Engineer: The target is an archaeal NADPH-dependent FMN reductase-like domain-containing protein: MTFVLGIAGSPRRGGNTELLLDAALEGAREAGAEVRKVVLDDLSYSGCTSCEGCQDGQRCVLDDDLQQVYGLIERADAIVLASPMYFEGLSSQAKALIDRGQLFWRRKYTLGLEGKKRRGAVIAVGARRNADFASALRPAKIWLLTLDADMTSLTFGGFEEKGSILDDADALEEARSLGRGLVERNIH

The starting design is an 86-residue minibinder: QRSRSINFWLNPEEKKEFKAAAEALKKRGSPIAEVFLKAPDAVREDGGDAVTVDAEGIALLAKLTEEDLELFPPNVRYQIGAFVKR

Structure prediction before any mutation:
């Protein structure tokens, strides 16, 4: 059974970003996947401290709530990161998670270890119709590449008010389709 | 007022194969071929590049057939196939 991890990077519970993530996870569930959602703003953690405690490739030594998240990431067949656009970038919650991926970077690029192949997706939401998503998507792409994942991303501009995405059935269906597409019956 | 985009992130080899498939779609007269071929080719040396399809192009994606999808290599095919109407 495919395991799909959804990561909610928005500090606004019930906002447009989380609603889109929920639609994607429902699509994955409908396709037969086991799904898990993590809401980063509910967690207590720091970014990477450059302590070098992960240089042997075993684990990150910071004992906080991101230990559980990266434990789920290690098991995941597919990962969906959803984040609002703040200052043309990912939320601070999402970027701190990304920076804690240093363990996987060391495994892949320093130690040359084989990683688990994964499917990856990013959902990004901006308040302006013409929001520029490049500065948010590039760090997410590098992070997913470090996790041996590809990336499909969905970007939504012009969605500022809480819940306004609910007025756009096409957007919600696209998110559902994204999640369904992350599931392959023959992965194992 | 609002925008929606799907972005297919491809490595250099996948981009090459994608363009070949888009050219084959063009020979078939498929309307999405021009969307695929005009998408910006913002190749970076680190492989961070995407084929972007806006709302109008998404409607055209939904009309691709299984025969059209077979033009694409498996990894690209599954990404696009997620948005094909069944």
């Amino acid at each position: 059974m495919t395991f799909v991890l959804g990561i909610a990077g928005s500090p606004r519970r019930g906002g447009n970003t989380e609603l889109l993530l929920d639609a994607a996870l429902e699509g994955a569930r409908e396709a037969g996947a086991e799904v898990r959602k993590v809401v980063l703003d509910d967690l207590s953690y720091s970014g990477c401290t450059s302590c070098e405690g992960c240089q042997d490739g075993q684990r990150c030594v910071l004992d906080d709530d991101l230990q559980q998240v990266y434990g789920l990431i290690e098991r995941a067949d597919a990962i969906v990161l959803a984040s609002p656009m703040y200052f043309e970038g990912l939320s601070s919650q999402a970027k701190a998670l990304i920076d804690r991926g240093q363990l996987f970077w060391r495994r892949k690029y320093t130690l040359g270890l084989e990683g688990k192949k994964r499917r990856g997706a990013v959902i990004a939401v901006g308040a302006r119709r013409n929001a520029d998503f490049a500065s948010a998507l590039r760090p997410a792409k590098i992070w997913l590449l470090t996790l041996d994942a590809d990336m499909t991303s969905l970007t939504f501009g012009g969605f500022e008010e809480k819940g306004s995405i609910l007025d756009d059935a096409d957007a919600l269906e696209e998110a559902r389709s994204l999640g369904r597409g992350l599931v392959e019956r023959n992965i194992h | 007022q609002r925008s929606r985009s799907i972005n297919f992130w491809l490595n250099p080899e996948e981009k090459k194969e994608f363009k070949a498939a888009a050219e084959a779609l063009k020979k078939r007269g498929s309307p999405i071929a021009e969307v695929f071929l005009k998408a910006p080719d913002a190749v970076r040396e680190d492989g961070g590049d995407a084929v972007t399809v806006d709302a109008e192009g998404i409607a055209l994606l939904a009309k691709l057939t299984e025969e059209d999808l077979e033009l694409f290599p498996p990894n690209v095919r599954y990404q696009i196939g997620a948005f094909v109407k069944r």

Where do they meet?

Analyst: The binder's first strand pairs with the target strand around Ser153 and Thr155, while its fifth helix lies against target Leu154, Ser177 and Leu178. Residues numbered above 100 here are the target's, and the rest are the binder's. All structures and effects of edits are computed predictions, not measurements.

Engineer: The first step is Q1N+S5F. Binder Gln1 grazes target Arg129, and Ser5 pairs backbones with Thr155. Should we expect worse binding than the start?

Analyst: Yes, far worse, and no reliable pose is predicted, so the start stays. A bulky ring may disrupt the strand pairing, though the edits can't be separated.

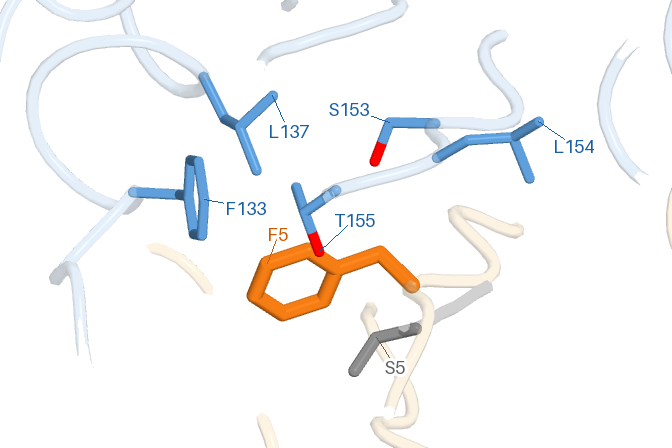
S5F is overlaid on the earlier pose, with the old side chain gray, the new one orange, and target residues including Phe133, Ser153 and Thr155 blue. Here and below, any dashes link polar atoms that lie close in one sampled model; the text follows the consensus of the predictions, so the two can differ.

Engineer: Binder Arg4 rests on target Phe156 and Ala171 and forms a salt bridge with Glu174. Phe83 contacts Thr152, Leu154, Ser177 and Leu178. Say we engineer in R4T+F83I. Gain, loss, or no real change?

Analyst: A large predicted loss, so both are dropped. The binder's placement becomes uncertain. Threonine cannot make that salt bridge, and isoleucine may cover the leucines poorly; either could be responsible.

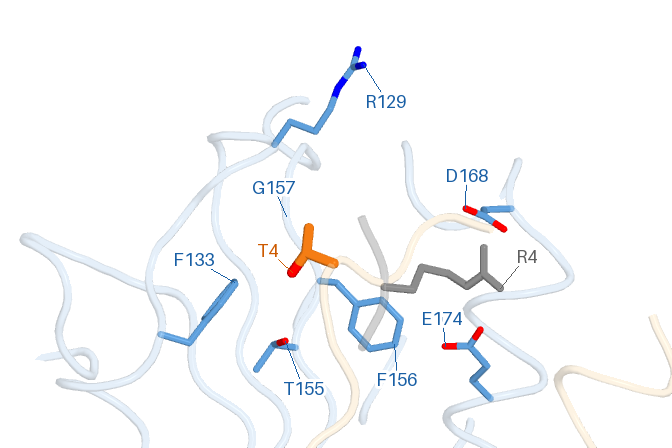
R4T is shown with target Phe156, Asp168 and Glu174.

Engineer: Tyr78, on the binder's fifth helix, leans on target Arg119. With Y78R, does the binder hold on any differently?

Analyst: Yes, it is predicted to hold better, and becomes the running best. Arg78 still touches Arg119, adds a salt bridge to Asp150 and hydrogen-bonds to the Gly181 backbone. Binder Asn75 also bonds to Asp150. These links probably outweigh having two positive charges close together.

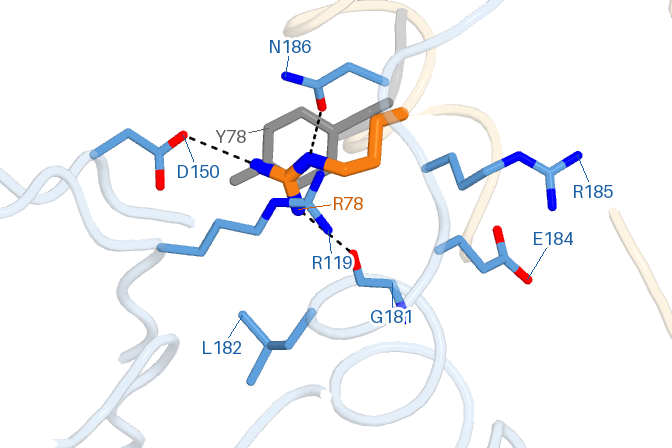
Y78R is shown with target Arg119, Asp150 and Gly181.

Engineer: In D49E+E66D+Q79R, binder loop residue Asp49 and fourth-helix Glu66 have no lasting target contact, while Gln79 hydrogen-bonds to Thr152. Should this bind worse than the running best?

Analyst: No, it is expected to bind better, and all three carry forward. Arg79 keeps the Thr152 bond and reaches Asp150 and the Met151 backbone. That reach might help, but this step doesn't isolate it.

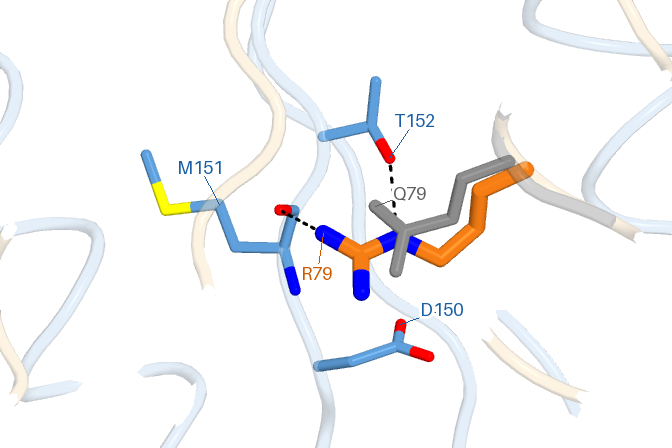
Q79R appears beside target Asp150, Met151 and Thr152.

Engineer: Binder Phe83 now sits against target Leu154, Ser177 and Leu178. Is F83W a gain, a loss, or neither?

Analyst: A predicted loss, so phenylalanine stays. Tryptophan keeps those neighbors and adds Glu174, but binder Ile6 leaves Leu154 and Ser3 loses a hydrogen bond to Gly157. The larger ring may crowd the binder's own strand.

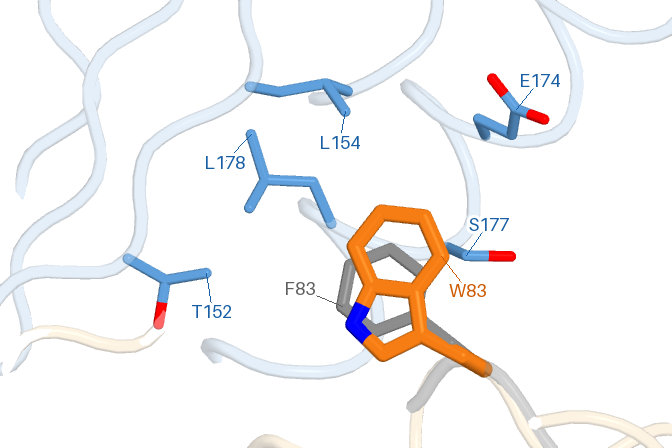
F83W is shown among target Leu154, Glu174, Ser177 and Leu178.

Engineer: Binder Gln1 now touches target Arg129, Ser5 pairs with Thr155, and Arg78 engages Arg119, Asp150 and Gly181. Does Q1M+S5D+R78A change the hold?

Analyst: Yes, the predicted hold is far weaker, and the variant is discarded. No dependable pose emerges. Alanine cannot bridge to Asp150, and aspartate generally suits strands poorly, so there are several plausible causes.

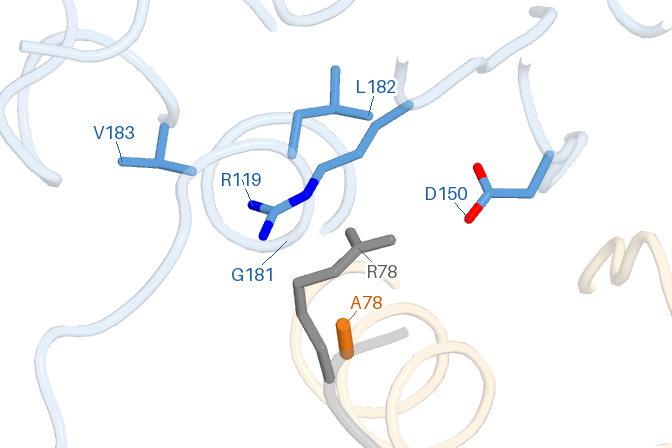
R78A is overlaid on the earlier pose near target Arg119, Asp150 and Gly181.

Engineer: Binder Arg2 lies on the target loop at Gly158 and Phe159, and Ala82's backbone bonds to Ser177. Should R2V+A82I bind worse?

Analyst: Yes, it is modelled as worse, and neither is kept. Val2 retains only Phe159, while Ile82 meets Ser177 and Gly181. Despite new contacts elsewhere, binder Asn7 loses hydrogen bonds to Ser153 and Trp9 leaves Leu137, suggesting a shifted strand.

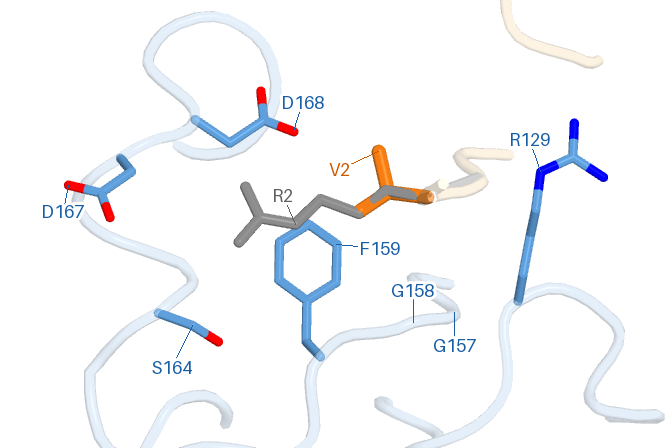
R2V appears with target Arg129, Gly158 and Phe159.

Engineer: Say we introduce I6L+I58K+A82M. Binder Ile6 touches target Leu154, third-helix Ile58 touches Glu174, and Ala82 has its Ser177 bond. Gain, loss, or no change?

Analyst: A large computed loss, so the running best stands. Leu6 keeps Leu154, Lys58 gains a salt bridge to Glu174, and Met82 meets Gly181. Yet binder Ser3 and Asn7 lose bonds to the target backbone, and Trp9 again leaves Leu137. Bulk at 82 may pry at the interface, though it never changes alone.

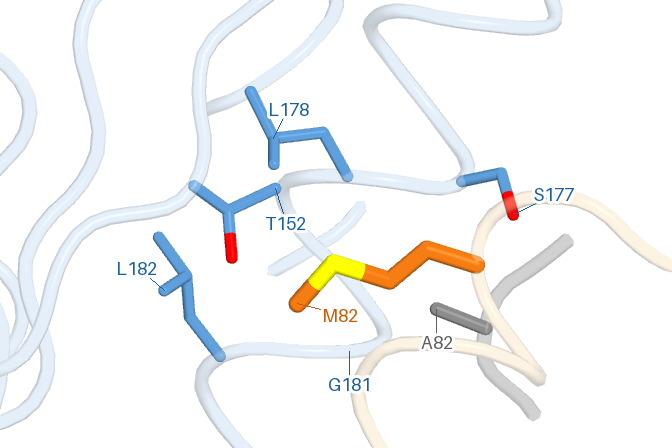
A82M is shown against target Ser177, Leu178 and Gly181.

Engineer: Binder Arg2 still lies on Gly158 and Phe159, and second-helix Pro40 has no regular target partner. Does R2K+P40V hold on differently?

Analyst: Yes, it holds better in the prediction, and both edits join the running best. Lys2 keeps the loop packing, bonds to the Gly158 backbone, and uses its own backbone to bond to Arg129. Lysine might fit the loop better, or replacing proline might steady the binder's helix.

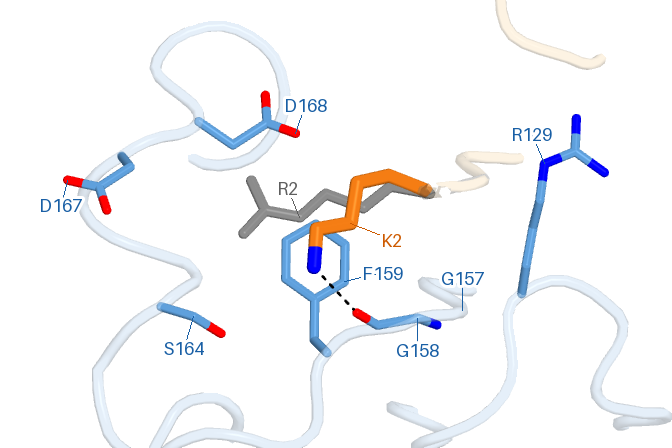
R2K is shown with target Arg129, Gly158 and Phe159.

Engineer: Binder Glu70, in the fourth helix, brushes target Ile187 and His188. Loop Gly48 and fifth-helix Ile80 make no persistent contact. Should G48A+E70K+I80V bind worse?

Analyst: No, predicted binding is about the same, so nothing is adopted. None of the new side chains settles on the target, which probably explains why even a charge reversal is tolerated.

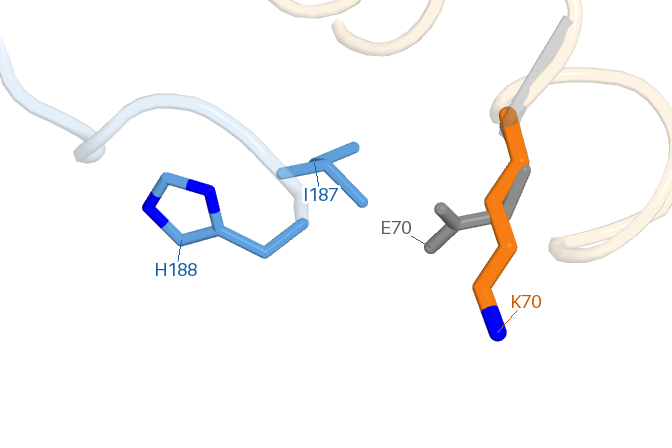
E70K appears with target Ile187 and His188.

Engineer: Take Q1L+R4K+R79S. Binder Gln1 skims target Arg129, Arg4 engages Phe156, Ala171 and Glu174, and Arg79 meets Asp150 and Met151. Gain, loss, or neither?

Analyst: A predicted loss, and the set is dropped. Leu1 touches Arg129. Lys4 bridges to Asp168 and Glu174 but misses Ala171, while Ser79 bonds to Arg119 and Thr152. Binder Ile6 slips from Leu154 to Thr152. Poorer packing may outweigh the new polar links, but no single edit can be blamed.

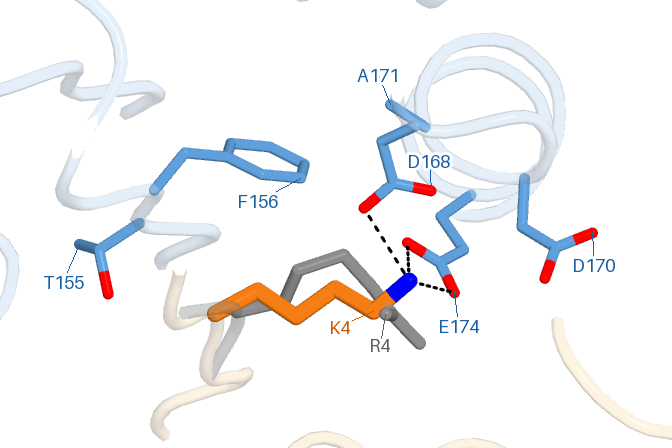
R4K is shown with target Phe156, Asp168, Ala171 and Glu174.

Engineer: Binder Lys2 contacts target Arg129, Gly158 and Phe159. If we swap back with K2R, does the hold differ?

Analyst: Not really, by the prediction, so lysine stays. Arginine keeps those neighbors without the Gly158 hydrogen bond. That bond seems dispensable, and the earlier gain may owe more to P40V, which the interface contacts don't explain.

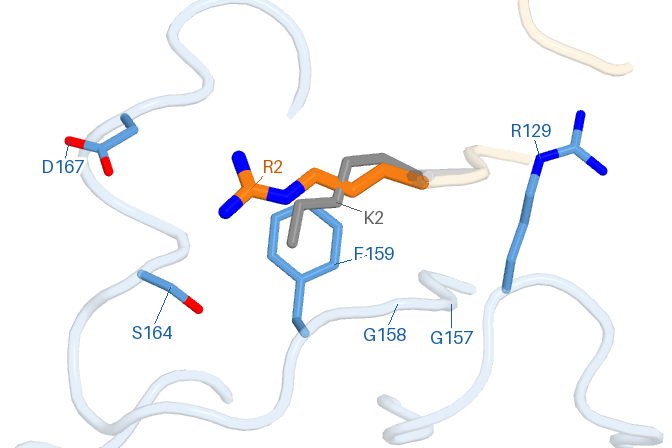
K2R appears beside target Arg129, Gly158 and Phe159.

Engineer: E70A removes the binder glutamate that grazes target Ile187 and His188. Should it bind worse than the running best?

Analyst: No, it is expected to be about the same, and Glu70 remains. Alanine, like lysine, finds no stable partner, so this position looks peripheral.

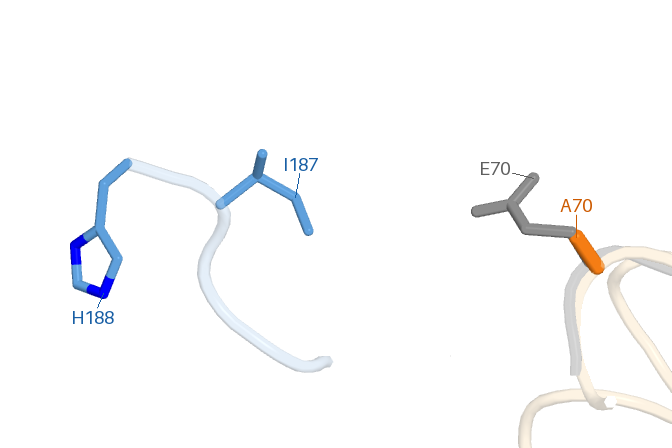
E70A is shown with target Ile187 and His188.

Engineer: Binder Glu49 sits in a loop with no sustained target contact. Say we make E49D. Gain, loss, or no real change?

Analyst: No real change is predicted, so Glu49 stays. Aspartate doesn't engage the target either, suggesting that D49E contributes little to the earlier gain.

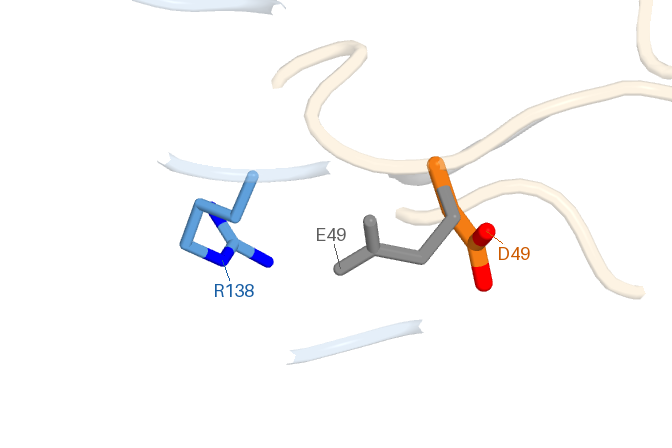
E49D is shown with target Arg138.

Engineer: Pro74, in the binder's fifth helix, rests against target Asn186. Does P74Y alter the hold?

Analyst: Not really; the modelled hold is similar, and proline is retained. Tyrosine trades Asn186 for a hydrogen bond to Arg119, while binder Lys2 loses its Arg129 bond. The changes may roughly cancel.

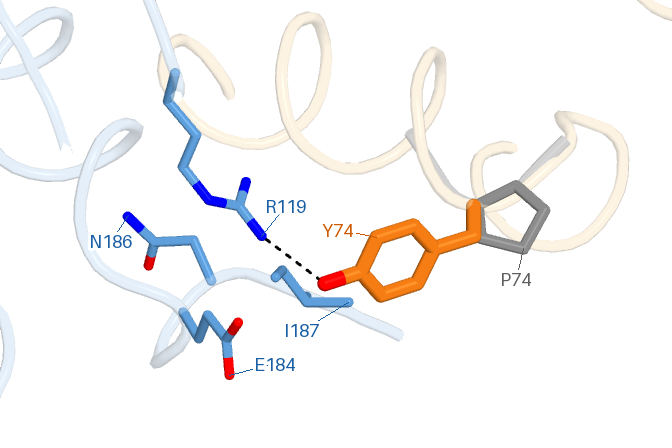
P74Y appears with target Arg119 and Asn186.

Engineer: Binder Arg79 touches target Asp150 and bonds to the Met151 backbone. Should R79Q bind worse?

Analyst: No, predicted binding is about the same, and arginine stays. Glutamine bonds to Thr152 instead, and binder Asn7 gains a bond to Thr155. Either residue seems to serve, so the gain from D49E+E66D+Q79R can't be assigned to arginine and remains unexplained.

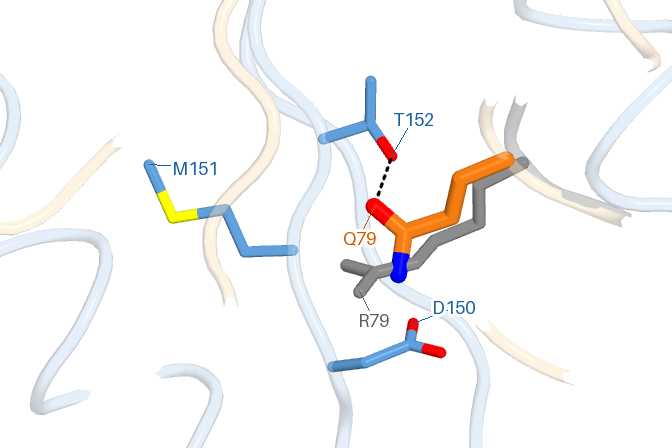
R79Q is shown beside target Asp150, Met151 and Thr152.

Engineer: Which design is best overall?

Analyst: The one carrying R2K+P40V+D49E+E66D+Y78R+Q79R. It has a confidently modelled interface and is predicted to bind far better than the start: QKSRSINFWLNPEEKKEFKAAAEALKKRGSPIAEVFLKAVDAVREDGGEAVTVDAEGIALLAKLTDEDLELFPPNVRRRIGAFVKR

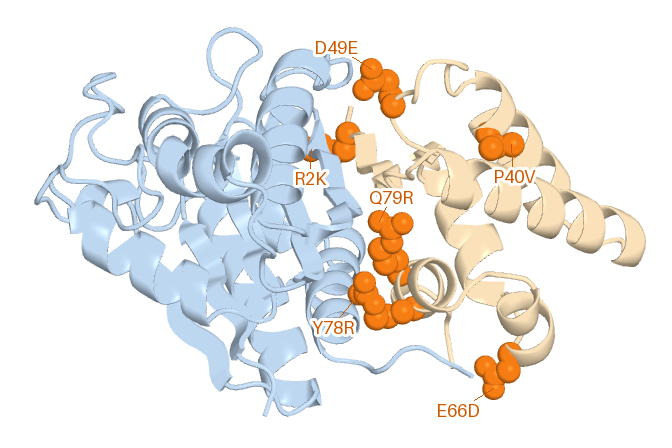
The final complex shows the target in pale blue and the binder in pale orange, with side chains that differ from the start as orange spheres.

Engineer: What does this target want from a binder?

Analyst: The predictions favor a binder strand, Ser3 through Trp9, paired with target Met151 through Gly157. The best design keeps small Ser5, hydrogen-bonding Ser3 and Asn7, hydrophobic Ile6 on Leu154, aromatic Phe8 on Thr152 and Trp9 on Leu137, and Arg4 bridging to Glu174. None of these is changed alone, so their roles are inferred.

On the binder's helix, the clearest preferences are arginine at 78, reaching target Asp150 and Gly181, and phenylalanine over tryptophan at 83, against the target's leucines. Position 2 accepts lysine or arginine, and 79 arginine or glutamine, while 49, 70 and 74 tolerate the replacements tried. Val40 is worth keeping, although any benefit seems indirect.

The predictions disfavor combinations that put phenylalanine or aspartate at 5, replace Arg4, or enlarge Ala82. Several variants gain salt bridges yet lose strand contacts and fare worse, so the predictions favor preserving that strand's fit before adding charge pairs.